# Substitutions at a nanobody interface with a cyclophilin-like domain

The surface covered here is a mixed one. An acidic loop runs into a strand with exposed hydrophobic residues, flanked by helices that offer both polar and nonpolar side chains. It belongs to a cyclophilin-like domain-containing protein from Flavobacteriales, and the binder is a nanobody. Both the structures and the binding outcomes below are computational estimates based on predicted interfaces; none has been measured.

Target sequence: MKKILYTLLIFASATVFGQKSNTVKFAVANNAIGTVNMFEANKQFIQSMHVYKSAATLPQDLKKFSDISDRGLAEIKFKKDFGTLDFLSAGSLNEQYKLPKDQPVMVEGYEIPSDTNIFAEMIKTAEVKDVNGKKMLFISAK

Starting nanobody sequence: DVQLVESGGGLVQPGGSLRLSCAASESFRRIALVAWYRQGPGEQRELVAVIIGRVIIFYADSVKGRFTISRDNAKNMVYLLMSNLRPEDTAVYYCNRYDRGPWGQGTQVTVSS

Folding the sequences together gives this model.
């Protein structure tokens, strides 16, 4: 059986973002999640992008993101001296909305554990909804 | 960690206004998450305003309607416009990435009759 790893090795990351995949939704950098579209807006800070086609192909250090990888996952590395973009935990968002810190947050229809870091620039709207008598935070990146 | 740097404090009479500024120590750094805190004499540091991404804004009840947080993307700056200032607003004001990264020296705001 042939394992297929999609890897886009890029010396100049700006050119590759002109050919974005319509199937991959989420990306991870420095253990925080964002969308591929968010990283396109920050392409000047990106050294490389690797695309994994499915949750089954994720390397061990990315298996924690399996639940958001049904359409694949892009792994982003920032340029050496950049560091990272601004992020906060899903639990911190819960607290800001006066919700229990340790409960999950819904991001684009995906259930996200409270200890997951989310890039702030990905968050376009947020709304508290009642789901079967339990208040939960729903985040849109659109 | 990128440090955020506060400026714009000063002495003002009750009812006056000040605008505080928050900038990254490295000018190329995009700022998408800023929390303003203040610490009055003998008080714990308290959150007063937060901007998350482009549109998500929170205010503490004590400043709601008087303080406005805003962003200038062209200058990569976040502002806290403080209006109708009261003596109880006297504090050192800090900006940080939601209690992450190093704290700056802060900027003193003094509201005195």
């Amino acid at each position: 059986m042939k394992k297929i790893l999609y890897t886009l090795l890029i010396f100049a990351s700006a050119t590759v973002f002109g050919q974005k995949s319509n199937t991959v939704k989420f990306a991870v950098a420095n253990n925080a999640i964002g969308t591929v579209n968010m990283f396109e807006a920050n392409k000047q800070f990106i050294q490389s992008m690797h695309v994994y086609k499915s949750a089954a192909t994720l390397p061990q250090d990315l298996k924690k993101f399996s639940d958001i990888s049904d359409r694949g996952l892009a792994e982003i590395k920032f340029k050496k001296d950049f560091g990272t973009l601004d992020f906060l935990s899903a639990g911190s968002l819960n607290e800001q909305y006066k919700l229990p810190k340790d409960q999950p947050v819904m991001v684009e229809g995906y259930e996200i554990p409270s200890d997951t870091n989310i890039f702030a620039e990905m968050i376009k709207t947020a709304e508290v909804k009642d789901v079967n008598g339990k208040k939960m935070l729903f985040i849109s990146a659109k | 960690d990128v440090q955020l740097v506060e400026s714009g404090g000063g002495l003002v009479q009750p009812g006056g206004s000040l605008r505080l500024s928050c900038a990254a120590s490295e000018s190329f750094r995009r700022i998408a998450l800023v929390a303003w805190y203040r610490q009055g004499p003998g008080e714990q540091r308290e959150l007063v305003a937060v901007i998350i991404g482009r549109v998500i804004i929170f205010y503490a009840d004590s400043v709601k309607g008087r303080f406005t947080i805003s962003r200038d993307n062209a200058k990569n700056m976040v502002y806290l416009l403080m209006s109708n200032l009261r003596p109880e607003d006297t504090a050192v004001y800090y900006c940080n990435r939601y209690d992450r990264g190093p704290w700056g020296q802060g900027t003193q705001v003094t509201v005195s009759s």

Residues are counted sequentially along each chain, not by an antibody numbering scheme.

In the starting model, CDR1 of the binder lies along the target's acidic loop. Binder Arg29 hydrogen-bonds to the backbone of target Phe82, and binder Arg30 forms a salt bridge with target Glu121. In CDR2, binder Ile52, Ile56 and Phe58 cover target Leu88, Ala120, Ile123, Gln96 and Tyr97. In CDR3, binder Arg97 pairs with target Asp86, while Tyr98 and Arg100 reach target Gln96 and Phe87.

Each candidate is compared with the current lead, the best design so far. The starting design is the first lead.

## Tyr98Trp

This substitution is in CDR3. Tyr98 rests against target Ser92 and Gln96 and hydrogen-bonds to Gln96. Tryptophan keeps the aromatic character but is larger.

The Tyr98Trp variant is predicted to associate less readily than the current lead, which stays unchanged. Trp98 still covers Ser92 and Gln96 and adds Leu88, but the hydrogen bond is gone. Its loss probably outweighs the extra nonpolar contact.

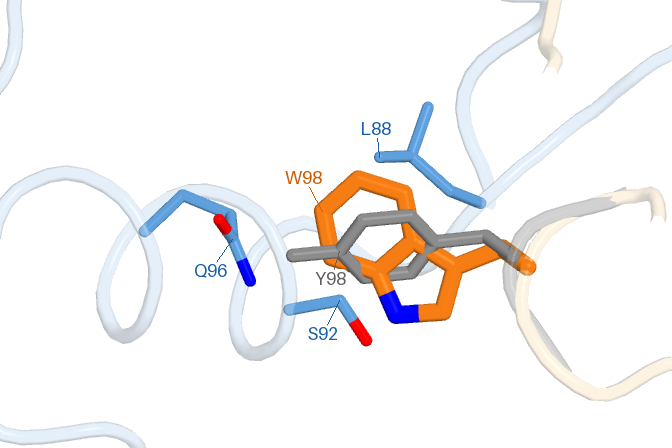
Close-up of Tyr98Trp with target residues Leu88, Ser92 and Gln96; the old side chain is gray, the new one orange and the target blue. The close-ups each come from a single predicted structure, whose polar contacts are dashed; the text goes by what most predictions agree on, which may be fewer bonds.

## Leu33His/Phe58Trp

Leu33, in CDR1, makes a backbone hydrogen bond to target Asp86 and rests against it. Phe58, in CDR2, lies on target Gln96 and Tyr97. The candidate changes both.

Scored against the current lead, its predicted binding is worse, and the lead is kept. His33 holds the backbone bond, touches Leu88 and gains a hydrogen bond to Gln96. Trp58, however, has no steady contact, and the whole binder shifts. The larger ring may fit poorly at position 58, though the pair cannot be separated.

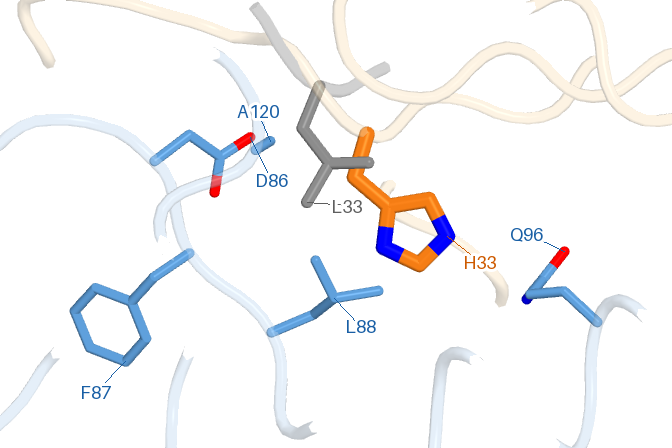
Close-up of Leu33His with target residues Asp86, Phe87, Leu88, Gln96 and Ala120.

## Leu33Gly/Gly53Pro

Leu33 is changed again, this time to a residue with no side chain. Gly53, in CDR2, only grazes target Ala120 and becomes proline.

With Leu33Gly/Gly53Pro in place, predicted binding to the target is far weaker than for the current lead, which remains. Pro53 gains contact with Ala120 and Glu121, but Gly33 loses Asp86 altogether. The pose moves, and Arg30 gives up its salt bridge with Glu121. Losing the leucine side chain is a likely contributor, although proline's rigidity may also matter.

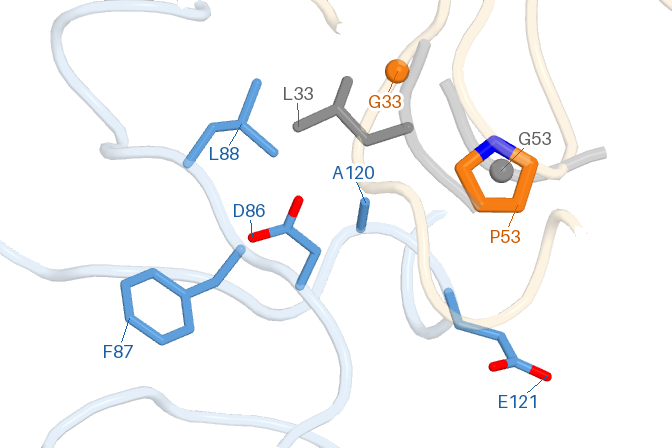
Close-up of Leu33Gly/Gly53Pro with target residues Asp86, Phe87, Leu88, Ala120 and Glu121.

## Ile31Val/Phe58Ser

Ile31, in CDR1, only skims target Asp86, and valine is a slightly smaller hydrophobic replacement. At position 58, serine replaces the phenylalanine that covers Gln96 and Tyr97.

The Ile31Val/Phe58Ser variant is predicted to associate about as readily as the current lead, so it is not carried forward. Val31 touches Asp86 as lightly as before. Ser58 exchanges ring contact for a hydrogen bond to Gln96, which may roughly compensate for the lost surface.

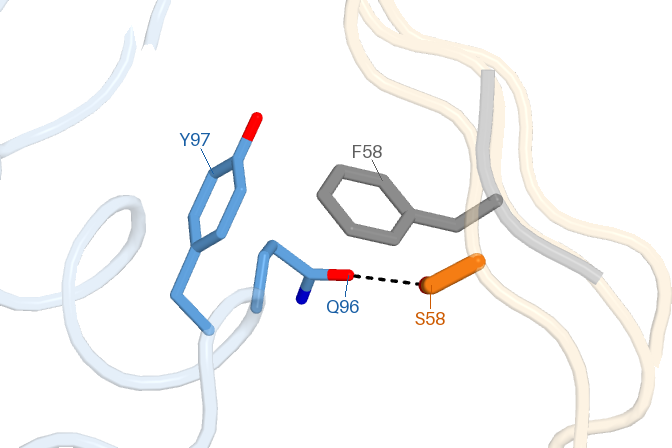
Close-up of Phe58Ser with target residues Gln96 and Tyr97.

## Ile31Asp/Phe58Glu

The same two positions now both receive acidic residues, replacing Ile31 beside target Asp86 and Phe58 over Gln96 and Tyr97.

Judged against the current lead, predicted binding is far worse, and the lead stands. The modelled complex is too uncertain for its contacts to be read. A negative charge at position 31, close to the negative Asp86, is a plausible source of repulsion, but the effect of each substitution remains unknown.

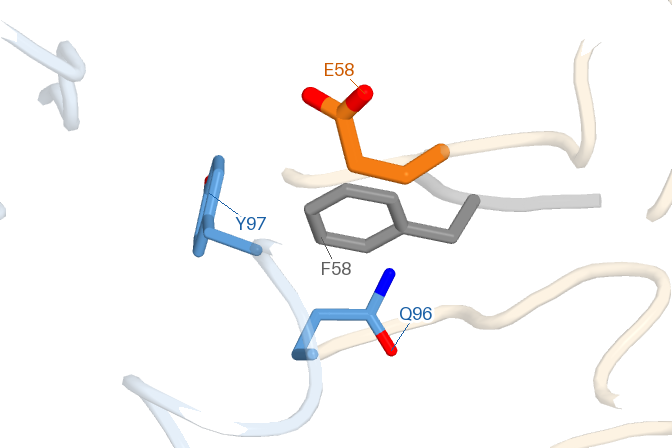
Close-up of Phe58Glu with target residues Gln96 and Tyr97.

## Ile31Val/Leu33Pro

Valine returns at position 31, where isoleucine only skims target Asp86. It is joined by proline at position 33, in place of the leucine that meets Asp86 through both backbone and side chain.

With Ile31Val/Leu33Pro in place, binding is expected to be far weaker than for the current lead, which is retained. Again, no reliable contacts can be read. Proline restricts the backbone, which may disturb the stretch that holds Asp86.

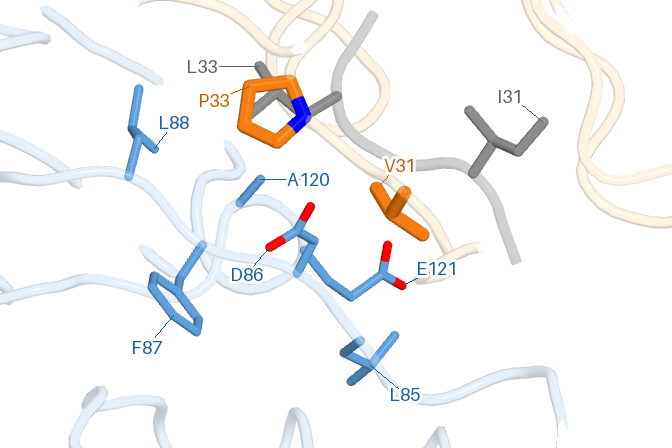
Close-up of Ile31Val/Leu33Pro with target residues Leu85, Asp86, Phe87, Leu88, Ala120 and Glu121.

## Phe58Asn

This candidate changes position 58 alone. Phe58 covers target Gln96 and Tyr97, and asparagine offers a small polar side chain instead.

The Phe58Asn variant is predicted to associate more readily than the current lead and becomes the new one. The Asn58 side chain hydrogen-bonds to both the side chain and the backbone of Gln96, while neighboring Ile52 gains contact with Leu93 and Gln96. A compact polar group probably suits the polar Gln96 better than a phenyl ring does.

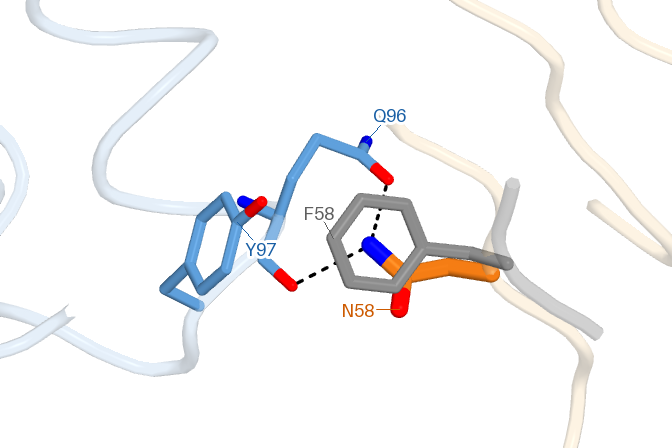
Close-up of Phe58Asn with target residues Gln96 and Tyr97.

## Ala32Tyr/Asp99Asn

Ala32, in CDR1, contributes only a backbone hydrogen bond to target Asp86. Asp99, in CDR3, has no steady contact with the target.

Scored against the current lead, the pair is predicted to bind better, and both substitutions are carried forward. Tyr32 keeps the backbone bond and covers Ala120 and Glu121, while Asn99 still touches nothing. The added aromatic surface is the likelier reason, but the two changes are not tested apart.

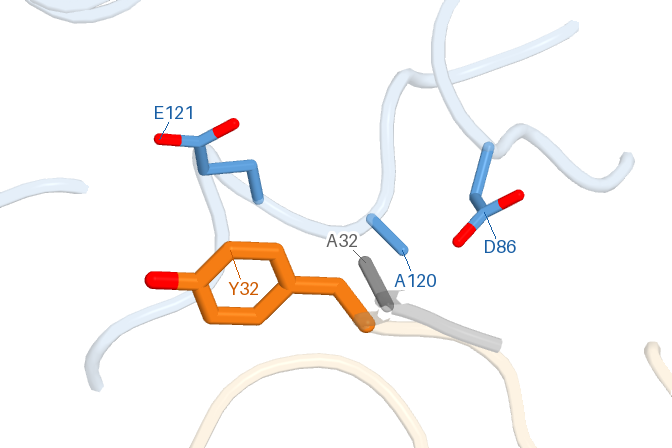
Close-up of Ala32Tyr with target residues Asp86, Ala120 and Glu121.

## Leu33Lys/Arg100Ile

In this lead, Leu33 bonds to target Asp86 through its backbone and rests against Asp86 and Leu88. The Arg100 side chain, in CDR3, hydrogen-bonds to the backbone of target Phe87.

With Leu33Lys/Arg100Ile in place, predicted binding is far weaker than for the current lead, which is kept. Lys33 gains a hydrogen bond to the Phe87 backbone but leaves Leu88, and Ile100 has no steady contact. Isoleucine cannot replace the polar interaction of arginine, though Lys33 may be equally responsible.

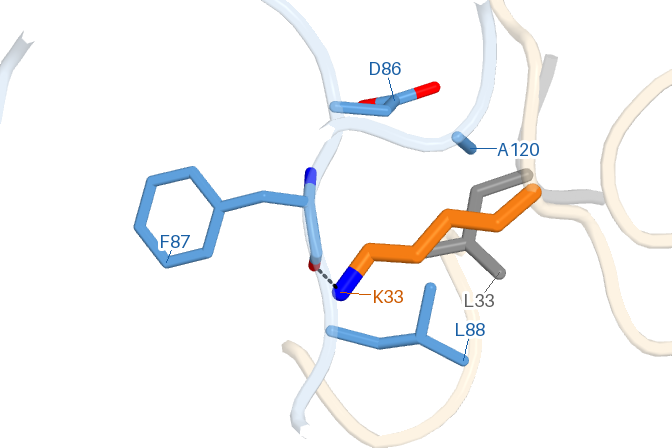
Close-up of Leu33Lys with target residues Asp86, Phe87, Leu88 and Ala120.

## Ile56Leu

Ile56, in CDR2, touches target Gln96, Tyr97, Ile123 and Ala126. Leucine has the same size and a different branching pattern.

The Ile56Leu variant is predicted to associate less readily than the current lead, which is unchanged. Leu56 keeps Gln96 and Tyr97 but loses Ile123 and Ala126. The reduced nonpolar contact is a probable reason.

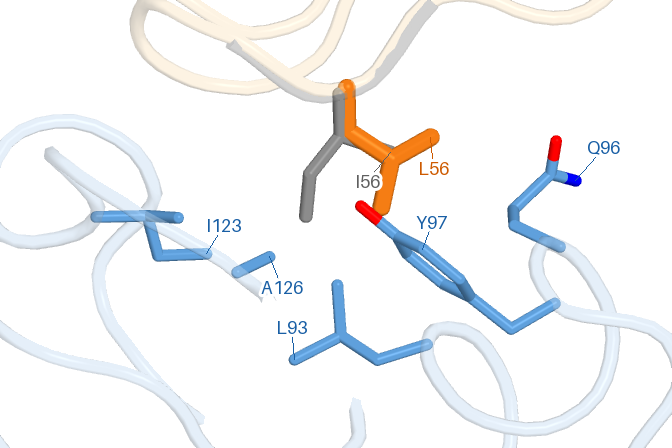
Close-up of Ile56Leu with target residues Leu93, Gln96, Tyr97, Ile123 and Ala126.

## Leu33Asn

Position 33 is now tested alone. Leu33 holds target Asp86 and covers Leu88, and asparagine replaces it with a polar side chain.

Judged against the current lead, predicted binding is far worse, so leucine stays. Asn33 keeps its Asp86 contacts and gains a hydrogen bond to the Phe87 backbone, but it no longer covers Leu88. Contacts from Phe28, Arg29 and Arg30 also thin out. A polar side chain probably cannot replace leucine beside the hydrophobic Leu88.

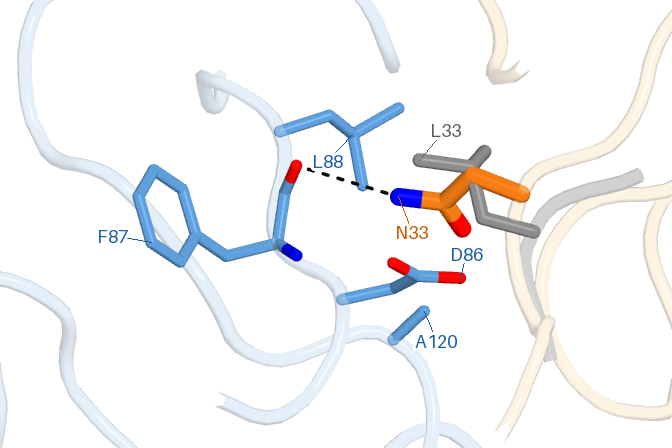
Close-up of Leu33Asn with target residues Asp86, Phe87, Leu88 and Ala120.

## Ile31Lys

Ile31 still only grazes target Asp86. Lysine brings a positive charge near that acidic residue.

With Ile31Lys in place, binding is predicted to be far weaker than for the current lead, which remains. Lys31 finds no steady contact, and Phe28, Arg29 and Arg30 each lose one. Charge attraction would favor this substitution, so simple chemistry does not explain the size of the drop.

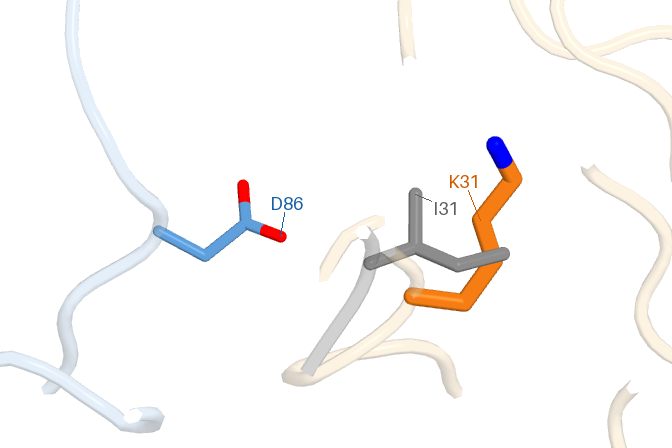
Close-up of Ile31Lys with target residue Asp86.

## Tyr32Lys

Tyr32 covers target Ala120 and Glu121 and bonds to Asp86 through its backbone. Lysine removes the ring and adds a positive charge near Glu121.

The Tyr32Lys variant is predicted to associate far less readily than the current lead, so tyrosine is retained. Lys32 keeps the backbone bond and touches Glu121 but leaves Ala120. Opposite charge apparently does not make up for the lost aromatic surface.

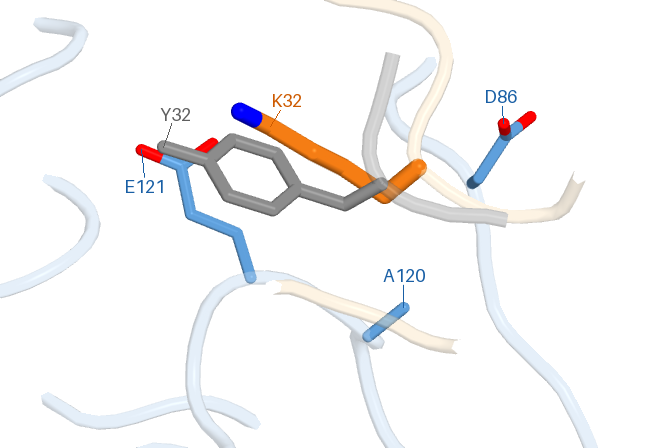
Close-up of Tyr32Lys with target residues Asp86, Ala120 and Glu121.

## Ile31Leu/Val55Gly

Ile31, skimming target Asp86, becomes leucine. Val55, in CDR2, rests against target Lys124 and Thr125 and becomes glycine.

Scored against the current lead, the pair is predicted to bind better and is carried forward. Leu31 touches Asp86 as lightly as before, and Gly55 only brushes Ile123 and Lys124. Next to it, the Arg54 side chain gains hydrogen bonds to the backbones of Glu121, Met122 and Ala141. Removing valine's bulk may allow this, but the pair leaves the credit unresolved.

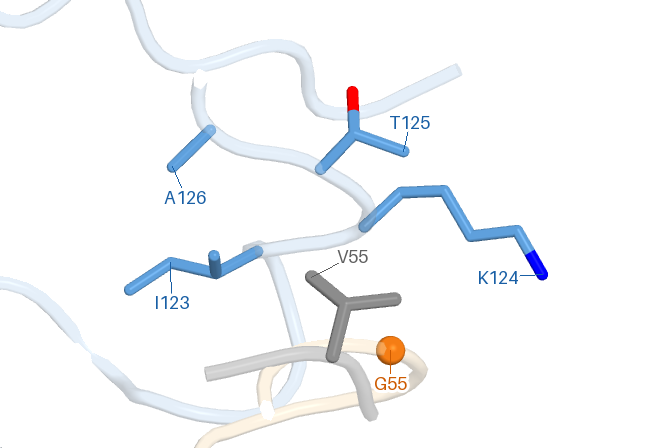
Close-up of Val55Gly with target residues Ile123, Lys124, Thr125 and Ala126.

## Tyr32Asp/Arg54Glu

Tyr32 lies against target Ala120 and Glu121. Arg54 holds the three backbones just described and sits near the like-charged Lys124. Both become acidic.

With Tyr32Asp/Arg54Glu in place, predicted binding is weaker than for the current lead, which stays. Glu54 gains a salt bridge with Lys124 but loses its side-chain bonds to the three backbones. Asp32 sits near Glu121, where like charges should repel.

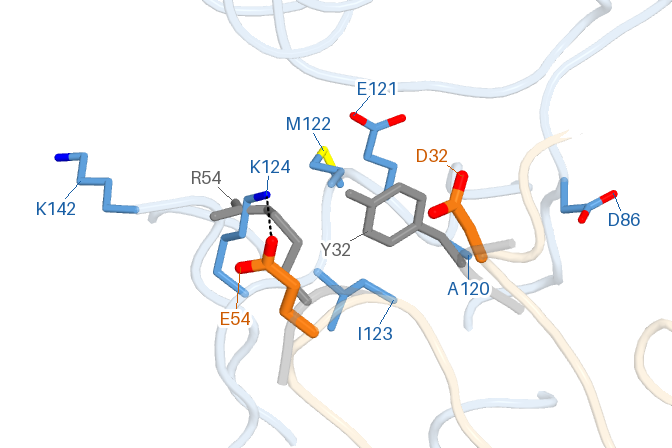
Close-up of Tyr32Asp/Arg54Glu with target residues Asp86, Ala120, Glu121, Met122, Ile123, Lys124 and Lys142.

## Ile56Leu beside Gly55

The earlier substitution is repeated on the current lead, where Ile56 touches target Ile123, Thr125 and Ala126.

The Ile56Leu variant is now predicted to associate about as readily as the current lead and is not adopted. Leu56 keeps all three contacts and adds Tyr97. Preserved nonpolar contact fits the neutral outcome.

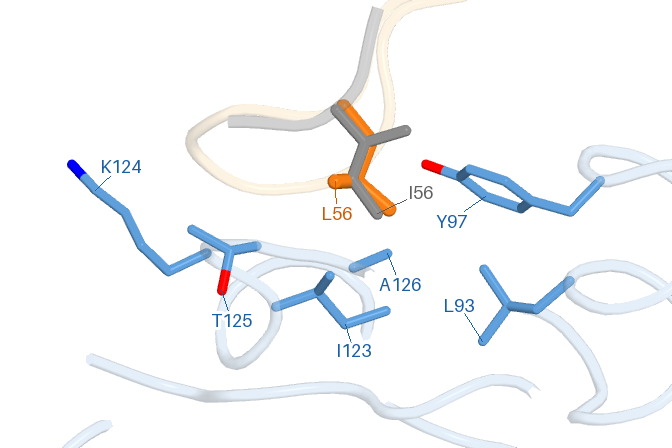
Close-up of Ile56Leu with target residues Leu93, Tyr97, Ile123, Lys124, Thr125 and Ala126.

## Phe28Leu/Gly53Phe

Phe28, in CDR1, lies against target Phe45 and Phe82. Gly53 grazes Ala120, Glu121 and Ile123. Leucine and phenylalanine replace them.

Judged against the current lead, predicted binding is far worse, and the lead holds. Phe53 covers Glu121 and Lys124, but Leu28 has no steady contact, and Ile52 loses Leu88 and Leu93. Losing the aromatic ring at position 28 and adding bulk at position 53 could each contribute.

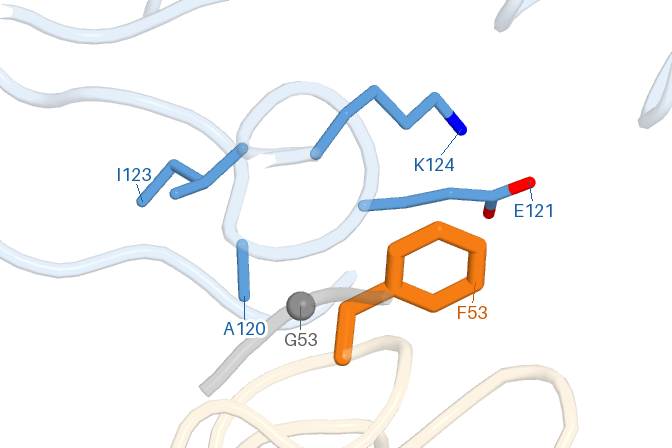
Close-up of Gly53Phe with target residues Ala120, Glu121, Ile123 and Lys124.

## Tyr32Gly/Asn58Tyr

Tyr32 covers target Ala120 and Glu121, and Asn58 hydrogen-bonds to Gln96. Glycine removes the first side chain, and tyrosine enlarges the second.

With Tyr32Gly/Asn58Tyr in place, binding is predicted to be far weaker than for the current lead. Gly32 keeps only a backbone bond to Asp86, and Tyr58 merely brushes Gln96. Both positions lose useful side-chain contact, so the drop cannot be assigned to either.

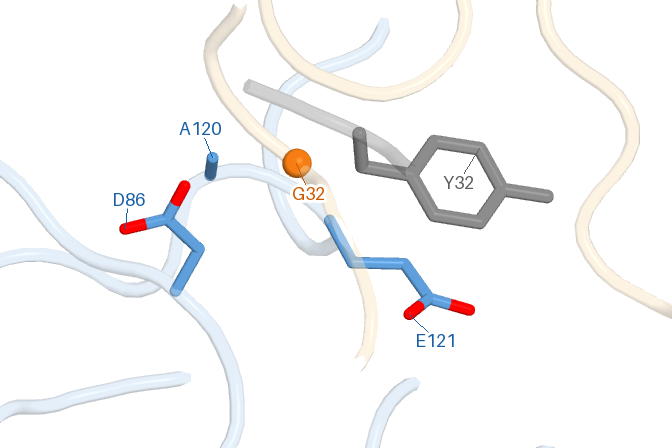
Close-up of Tyr32Gly with target residues Asp86, Ala120 and Glu121.

## The final design

The best design is the lead carrying Ile31Leu, Ala32Tyr, Val55Gly, Phe58Asn and Asp99Asn. Its binding is predicted to be far stronger than that of the starting design.

Final nanobody sequence: DVQLVESGGGLVQPGGSLRLSCAASESFRRLYLVAWYRQGPGEQRELVAVIIGRGIINYADSVKGRFTISRDNAKNMVYLLMSNLRPEDTAVYYCNRYNRGPWGQGTQVTVSS

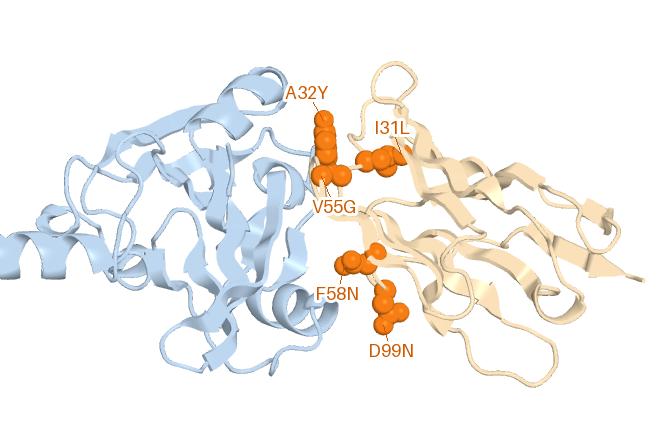
The whole final complex, with the target pale blue, the binder pale orange and the side chains that differ from the start shown as orange spheres.

## What this target favors in a binder

The predictions favor a hydrophobic leucine at binder position 33, against target Asp86, Phe87 and Leu88. Every replacement tried there falls, though only asparagine is tested alone. Position 32 favors tyrosine over target Ala120 and Glu121, and lysine alone is a poor substitute. Position 31 tolerates small changes among hydrophobic residues, while lysine is strongly disfavored.

Facing target Gln96, position 58 favors a small polar side chain, with asparagine ahead of phenylalanine. Larger or acidic residues there appear only in losing pairs. Tyrosine at position 98 serves the same glutamine through both its ring and its hydrogen bond. Position 56 needs a nonpolar side chain that reaches target Ile123 and Ala126, and whether leucine suffices depends on its surroundings.

Arginines at positions 30 and 97 pair with target Glu121 and Asp86, but neither is varied. Arg54 and Arg100 reach target backbone, and replacing either coincides with weaker predicted binding, always alongside another change. The predictions advise against acidic residues near Asp86 and Glu121, and cautiously against bulk at position 53. They also show that a gained hydrogen bond or salt bridge need not repay the loss of a well-placed side chain.